A binder for this site on PerR, the bacterial peroxide-responsive repressor, has to cover exposed hydrophobic side chains while accommodating the polar and charged groups scattered among them, on a surface that is part helix and part loop. We approach it with a helical minibinder of 63 residues. All the structures and binding outcomes here are computational estimates, and none has been measured.

The target sequence is: MITDGKDQTNMQNITDELLNKGIKPSFIRVSVLNYLRSSFDHPTIDLIYNSLKPTIPTLSKTSVYNTVELLADFDLINVVTIDKNESRYDGNIEFHGHFKCEKCNKLYDFRLLNLVYGDLEGFSIKSKDVYFTGVCRKCLKVYL

The starting binder is: GPNALSREEVARLSPNDRAIYEMGRWLHANGIPADADDFPEIFPRFRKYYRKLLAAEARRKRQ

Here is the predicted structure of the unmutated complex.
Amino acid sequence: MITDGKDQTNMQNITDELLNKGIKPSFIRVSVLNYLRSSFDHPTIDLIYNSLKPTIPTLSKTSVYNTVELLADFDLINVVTIDKNESRYDGNIEFHGHFKCEKCNKLYDFRLLNLVYGDLEGFSIKSKDVYFTGVCRKCLKVYL
Amino acid sequence: GPNALSREEVARLSPNDRAIYEMGRWLHANGIPADADDFPEIFPRFRKYYRKLLAAEARRKRQ
């Protein structure tokens, strides 16, 4: 059973993480990072906003956007740009790939066991993004 | 406050997510802005409140 002490430890851990990056913690910043770290949906700004609005009645979409921009600038979250029309956000900062289903538009995480590439000798690589597109297992069942 | 979750919605929250939700409502009830940058000073006050809330719930469930 997740009990009283553990239900507040994650807020403290997130607060400490923000402080370690030199970011002044606020409840908005803690709440957005907590949401993204516990979300598997790769949410858009609108989804983050609508999910947090019951918790923060005065929340604006601008505050959400500014918060995710700050968190991404400090490498606390990743921006997933597989969709041309809007960014999605990912609280999992460990290296992994993203698969977009062209039928349902759902994004899936997948583990990268190995990435082999060439022609980058002498380059300094700042970031790596691995995006696949296709049709997910669920949608293949519906459309086969 | 506005946009409160229903009893069923709160029951679906993980303990961590419930704590975050209840803190947001507590801040609003106490007139503390959500963007206040003194969160480390505020959080201990919430923890004291929330521990009392959970203890009271546990006592009612035993009745």

In the starting model, the binder's second helix lies across PerR Met11, Phe27 and Asn34 and reaches the target loop at Pro54 and Thr55. The following binder loop runs along PerR Lys24 to Ile28, and the third helix meets PerR Gln8, Met11 and Thr15. Every substitution is made in the binder, and each design is compared with the parent sequence, meaning the best one so far.

The first design carries Ala34→Gln. This loop alanine hydrogen-bonds through its backbone to the backbone of PerR Phe27 and Ile28, and rests against Ile28. The substitution is predicted to be strongly deleterious, and the model no longer places the binder reliably. Glutamine offers the same backbone groups, so the likely trouble is fitting a long polar side chain where the chains run so close.

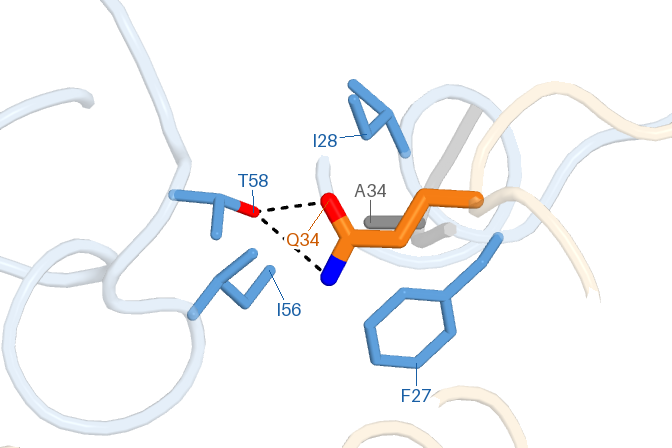
Ala34→Gln, with the old side chain in gray, the new one in orange, and target Phe27, Ile28, Ile56 and Thr58 in blue. In every panel, a dashed line is a polar contact in that particular model; the text counts only contacts that most of the models share.

In the same loop, Ala36→Ile replaces a residue that only grazes PerR Pro25, Ser26 and Phe27. It is predicted to be severely damaging, with no dependable docking. A β-branched side chain may distort the loop, though the light original contacts do not settle this.

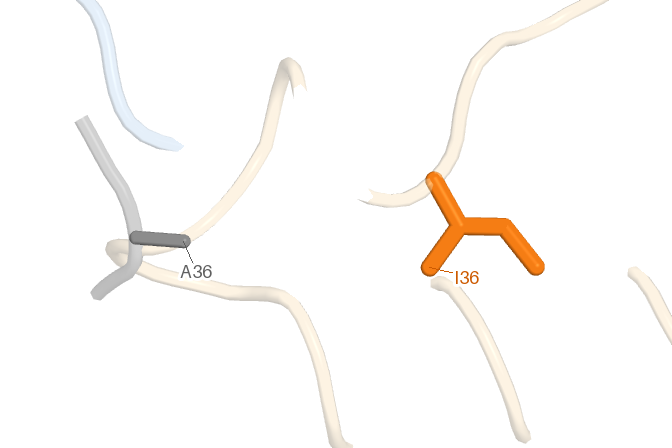
Ala36→Ile, laid onto the parent's pose, with no target residue near enough to draw.

Arg51→Leu changes a third-helix residue that brushes PerR Gln8. This is predicted to be deleterious. The leucine finds no lasting partner, and binder Pro15 loses its contact with PerR Asp7. The binder may sit a little differently, but the cause is unclear.

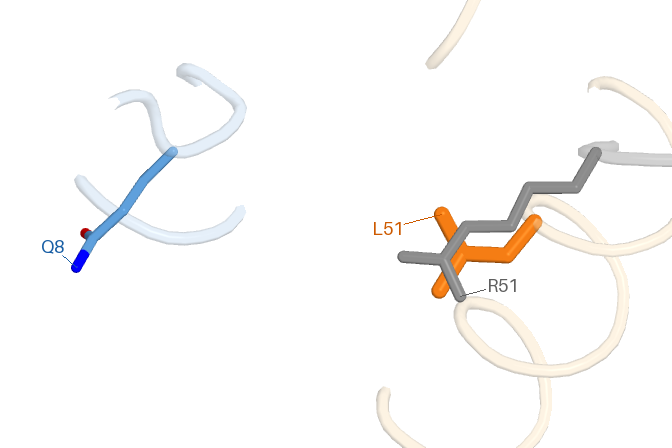
Arg51→Leu beside target Gln8.

The next design combines Leu5→Lys, Ala19→Arg and His28→Tyr. The leucine rests on PerR Pro54, the alanine on Asp7, and the histidine just reaches Pro57. Together they are predicted to be strongly deleterious, leaving no trustworthy complex. Putting long charged side chains at two nonpolar contact positions could explain it, but their effects cannot be separated from each other or from the tyrosine's.

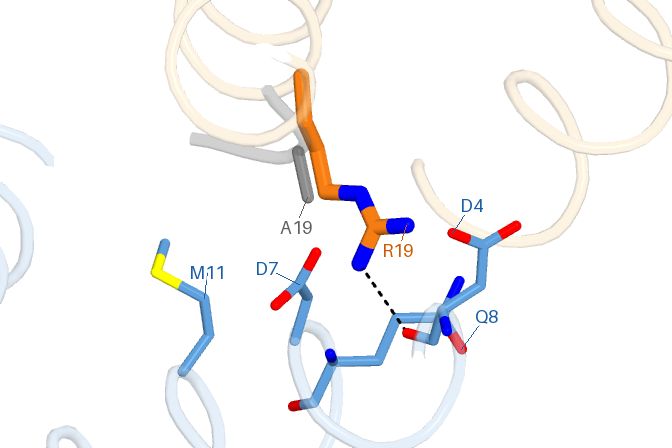
Ala19→Arg with target Asp4, Asp7, Gln8 and Met11.

Asn16→His, Met23→Ile and Tyr50→Lys alter residues that contact, respectively, PerR Asn10, the Met11 and Phe27 pair, and Gln8. The combination is predicted to be highly damaging, and the binding mode becomes uncertain. Reshaping several contacts around the same target helix may be more than the interface can absorb.

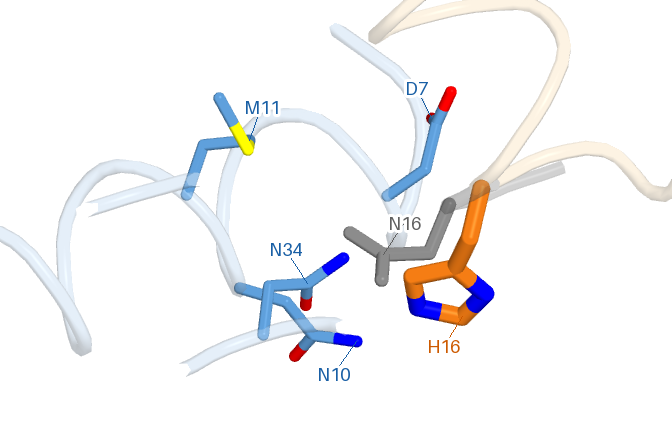
Asn16→His with target Asp7, Asn10, Met11 and Asn34.

Ala34→Phe returns to the alanine that pairs with the backbone of PerR Phe27 and Ile28. It is predicted to be strongly deleterious, and no convincing complex forms. Since a polar and an aromatic replacement fare alike, size seems a better explanation than polarity.

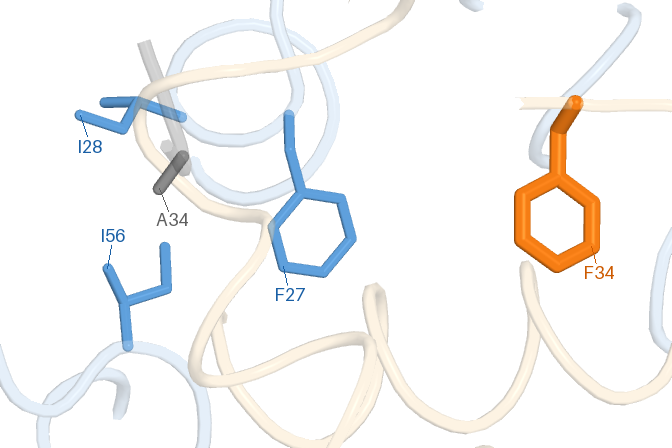
Ala34→Phe, laid onto the parent's pose, with target Phe27, Ile28 and Ile56.

Another design brings together Asn3→Trp, Met23→Phe and Arg25→Met. The asparagine lies against PerR Lys53, the methionine against Met11 and Phe27, and the arginine skims Pro54 and Thr55. The set is predicted to be severely damaging. With no reliable arrangement to inspect, crowding by the new rings and loss of the arginine's polar head both remain possible causes.

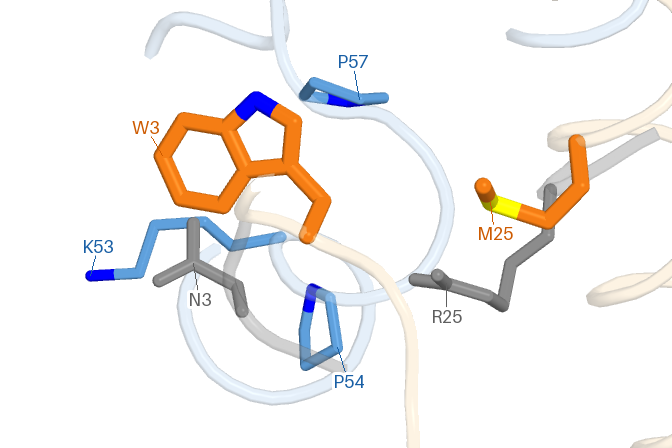
Asn3→Trp and Arg25→Met with target Lys53, Pro54 and Pro57.

Pro2→Phe, Pro15→Trp and Gly24→Leu replace prolines that sit on PerR Pro57 and Asp7, and a glycine lightly touching PerR Phe27 and Thr55. The change is predicted to be deleterious. The binder shifts: its Phe2 meets PerR Thr55, its Leu24 meets Thr55 and Ile56, and its Trp15 hardly reaches Asp7. Binder Asn3 gains a backbone hydrogen bond to PerR Pro54, but binder Ala34 loses its backbone pairing and Ile20 leaves PerR Phe27. The new contacts apparently do not repay those losses.

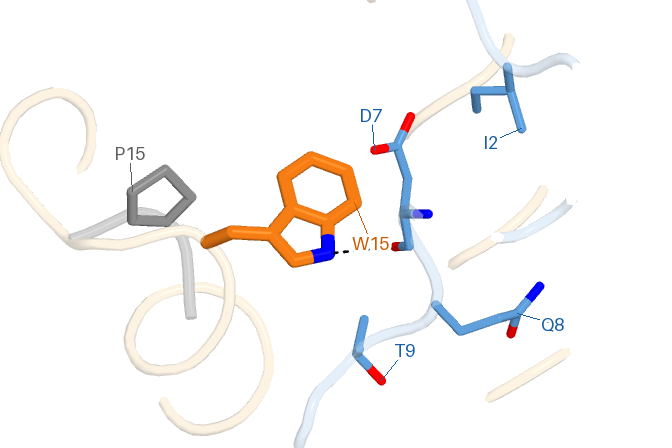
Pro15→Trp with target Ile2, Asp7, Gln8 and Thr9.

Next come Ile20→Trp, Tyr21→Ser and Asp35→Tyr. The isoleucine contacts PerR Met11, Phe27 and Asn34, the tyrosine covers Pro54 and Thr55, and the aspartate grazes Ser26 and Ile28. These substitutions are predicted to be damaging. The tryptophan spreads onto PerR Val30 and Ser31 and hydrogen-bonds to Asn10, while the serine scarcely meets Thr55 and the new tyrosine stays peripheral. Binder Asp37 also loses its salt bridge to PerR Lys24. Uncovering the target's Pro54 loop may outweigh the tryptophan's wider reach.

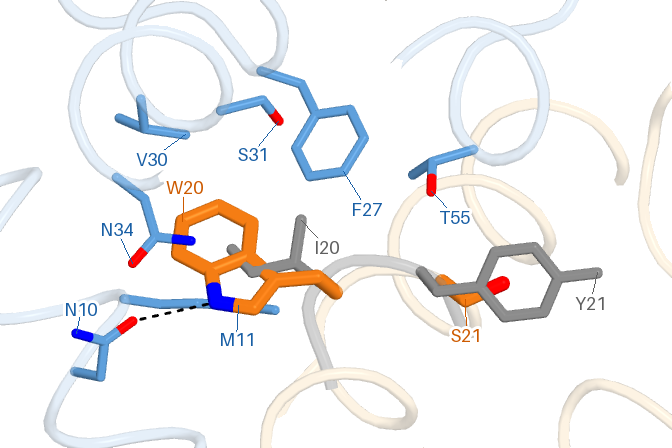
Ile20→Trp and Tyr21→Ser with target residues including Asn10, Met11, Phe27, Asn34 and Thr55.

Asp35→Val, Phe43→Asn and Arg51→Glu change two marginal residues and a phenylalanine lying on PerR Gln8, Met11 and Gln12. This set is predicted to be strongly deleterious, and the binder has no well-defined position. Removing the aromatic cover from PerR Met11 is a plausible cause, although it is not tested alone.

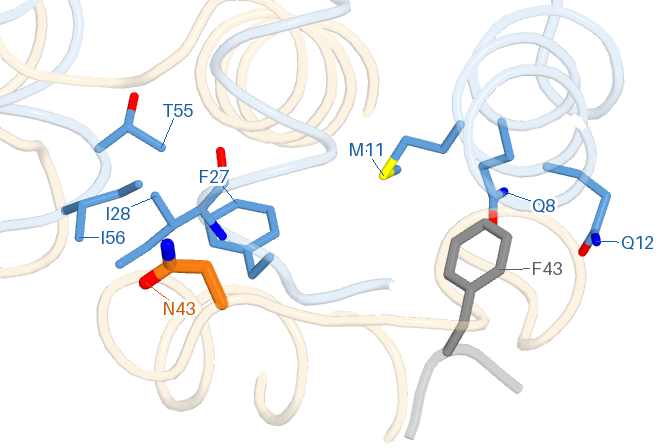
Phe43→Asn, laid onto the parent's pose, with target residues including Gln8, Met11, Gln12 and Phe27.

Pro40→Arg alters a proline early in the third helix, in faint contact with PerR Pro25. It is predicted to be highly damaging. The arginine reaches PerR Leu19, but binder Asp37 parts from Lys24 and binder Pro15 from Asp7. The proline probably helps set the geometry where the loop enters the helix.

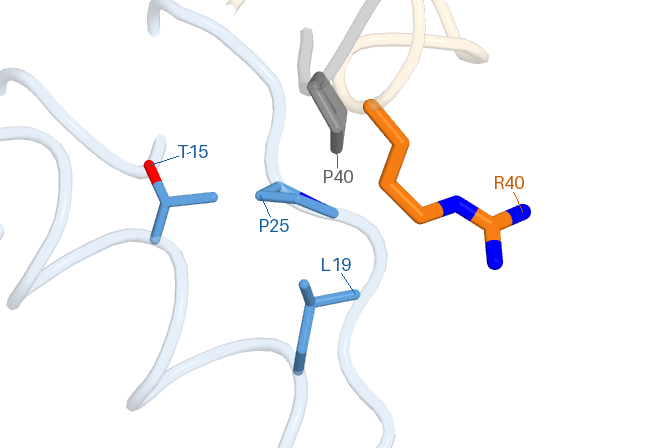
Pro40→Arg with target Thr15, Leu19 and Pro25.

Asp37→Leu replaces the loop aspartate that lies against PerR Lys24 and forms a salt bridge with it. The substitution is predicted to be beneficial, and this design becomes the parent sequence. Leucine keeps the contact without the charge pairing, presumably using the lysine's aliphatic stem. An exposed salt bridge often contributes little once the cost of shedding water is paid, which may be the case here.

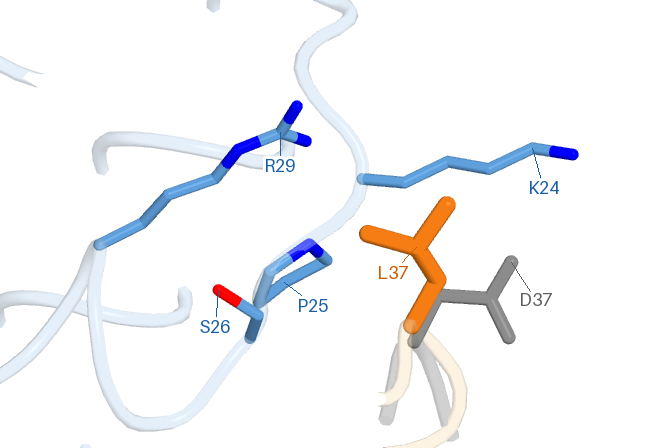
Asp37→Leu with target Lys24, Pro25, Ser26 and Arg29.

On this background, Asn16→Gln lengthens a second-helix residue that sits against PerR Asn10. It is predicted to be severely damaging, and the docking becomes unreliable. Because the amide is retained and only a methylene added, the position seems sensitive to exactly where that amide sits.

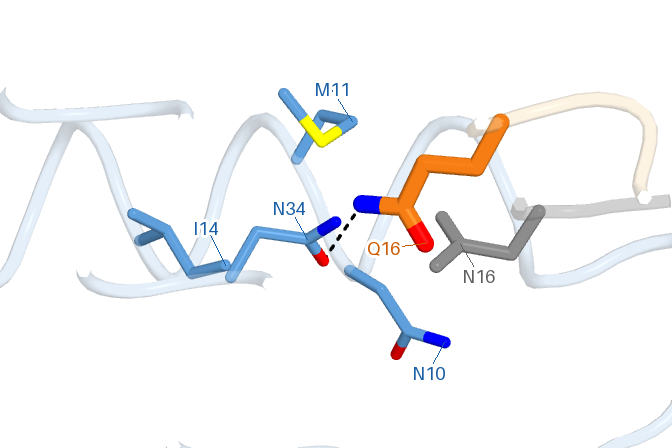
Asn16→Gln with target Asn10, Met11, Ile14 and Asn34.

Tyr21→Val exchanges the ring over PerR Pro54 and Thr55 for a branched aliphatic group. This is predicted to be deleterious. Valine only brushes Thr55, and its neighbours let go too: binder Leu5 leaves PerR Pro54, Arg25 loses its hydrogen bond to that proline's backbone, and His28 leaves PerR Pro57. Together with the earlier serine, this suggests that the ring holds this edge of the interface together.

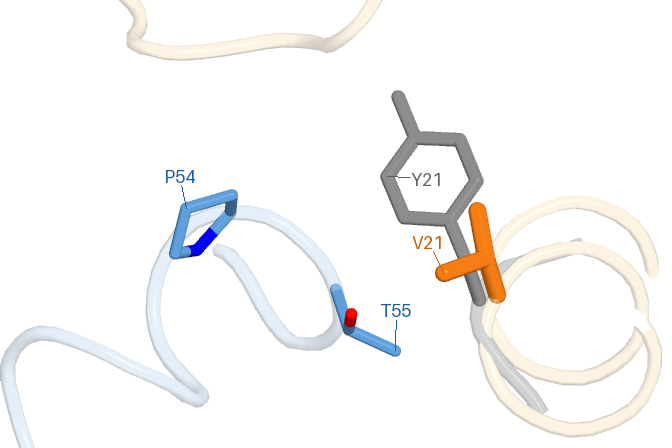
Tyr21→Val with target Pro54 and Thr55.

Leu27→Ile, Asp35→Glu and Phe39→Trp each keep their chemical class. The leucine contacts PerR Phe27, the aspartate skirts Ser26 and Ile28, and the phenylalanine nestles among Thr15, Pro25, Ser26, Phe27 and Val30. The combination is predicted to be damaging. The isoleucine stays on PerR Phe27, the glutamate settles on Ile28, and the tryptophan reaches Met11, with hydrogen bonds to Thr15 and, backbone to backbone, Pro25. However, binder Asn16 leaves PerR Asn10, Met23 leaves Met11, and Ala34 loses its bond to Phe27. The larger ring may displace its neighbours, though the other substitutions could contribute.

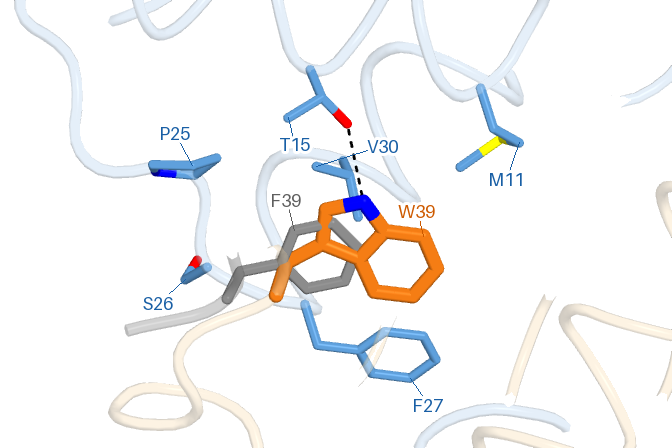
Phe39→Trp with target Met11, Thr15, Pro25, Ser26, Phe27 and Val30.

Arg25→Leu changes the arginine that, in the parent sequence, hydrogen-bonds to the backbone of PerR Pro54. It is predicted to be strongly deleterious. Leucine makes only glancing contact with Pro54 and Thr55. Like the methionine tried earlier, it has no side-chain donor for a backbone carbonyl, which is the likely problem.

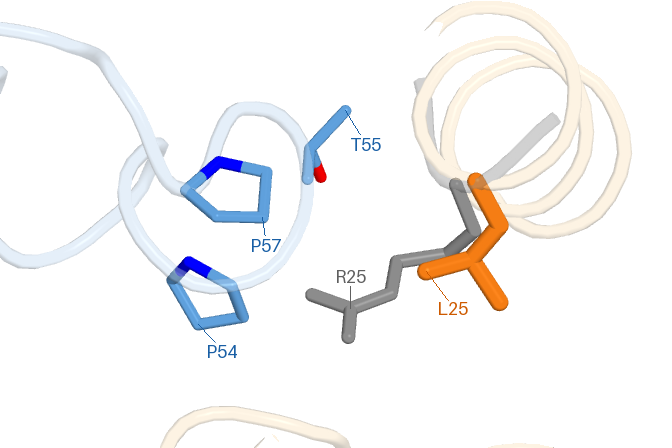
Arg25→Leu with target Pro54, Thr55 and Pro57.

Ala34→Pro, Phe43→Tyr and Lys48→Pro involve the alanine paired with PerR Phe27 and Ile28, the phenylalanine now on Met11 and Gln12, and a lysine with no consistent target contact. The set is predicted to be advantageous, and all three are kept. Binder Pro34 preserves the backbone pairing and touches PerR Ile56 as well as Ile28; Tyr43 lies on PerR Gln8 and Met11, and Pro48 stays off the interface. Binder Asp17 gains a hydrogen bond to PerR Asn34, and Asp38 forms a salt bridge with Lys24 as Leu37 withdraws, while Phe39 loses some packing. A compact proline may stiffen the loop and fit where glutamine and phenylalanine do not, but no single substitution can be credited.

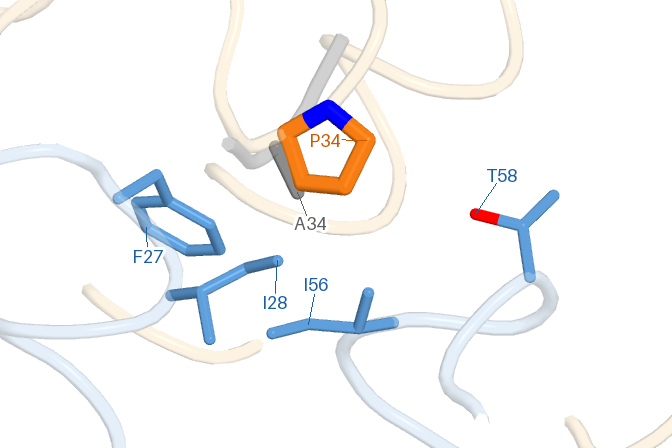
Ala34→Pro with target Phe27, Ile28, Ile56 and Thr58.

That design, carrying Ala34→Pro, Asp37→Leu, Phe43→Tyr and Lys48→Pro, is the best overall, with a confidently modelled interface and a predicted improvement on the start.

Its sequence is: GPNALSREEVARLSPNDRAIYEMGRWLHANGIPPDALDFPEIYPRFRPYYRKLLAAEARRKRQ

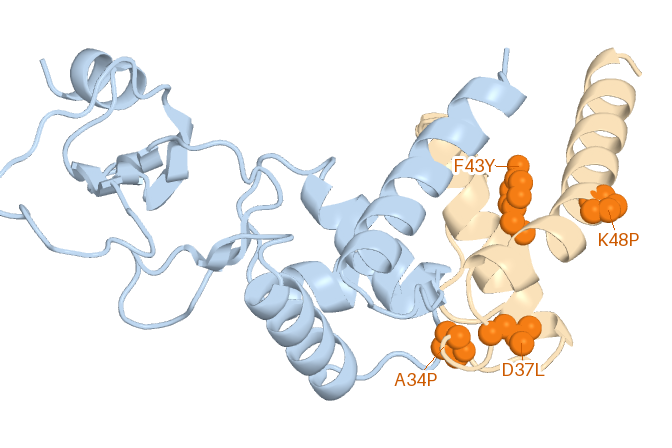
The whole final complex, with the target pale blue, the binder pale orange, and side chains that differ from the start as orange spheres.

For this target, the predictions favor a hydrophobic centre over PerR Met11, Phe27 and Val30, supplied by binder Ile20, Met23, Leu27 and Phe39, with an aromatic ring at position 43. Beside it they favor a compact residue at binder position 34, alanine or proline, whose backbone can pair with PerR Phe27 and Ile28. Around that binder loop, Ala36 and Pro40 are best retained, and leucine is preferred to aspartate at 37. The target's Pro54 loop is best met by the ring of Tyr21 and a hydrogen-bond donor such as Arg25, and PerR Asn10 and Asn34 by short polar side chains at binder positions 16 and 17. The predictions argue against bulk at 34, a longer amide at 16, a small residue at 21 or a nonpolar one at 25, and against enlarging central side chains when the added contact comes at the expense of existing backbone hydrogen bonds.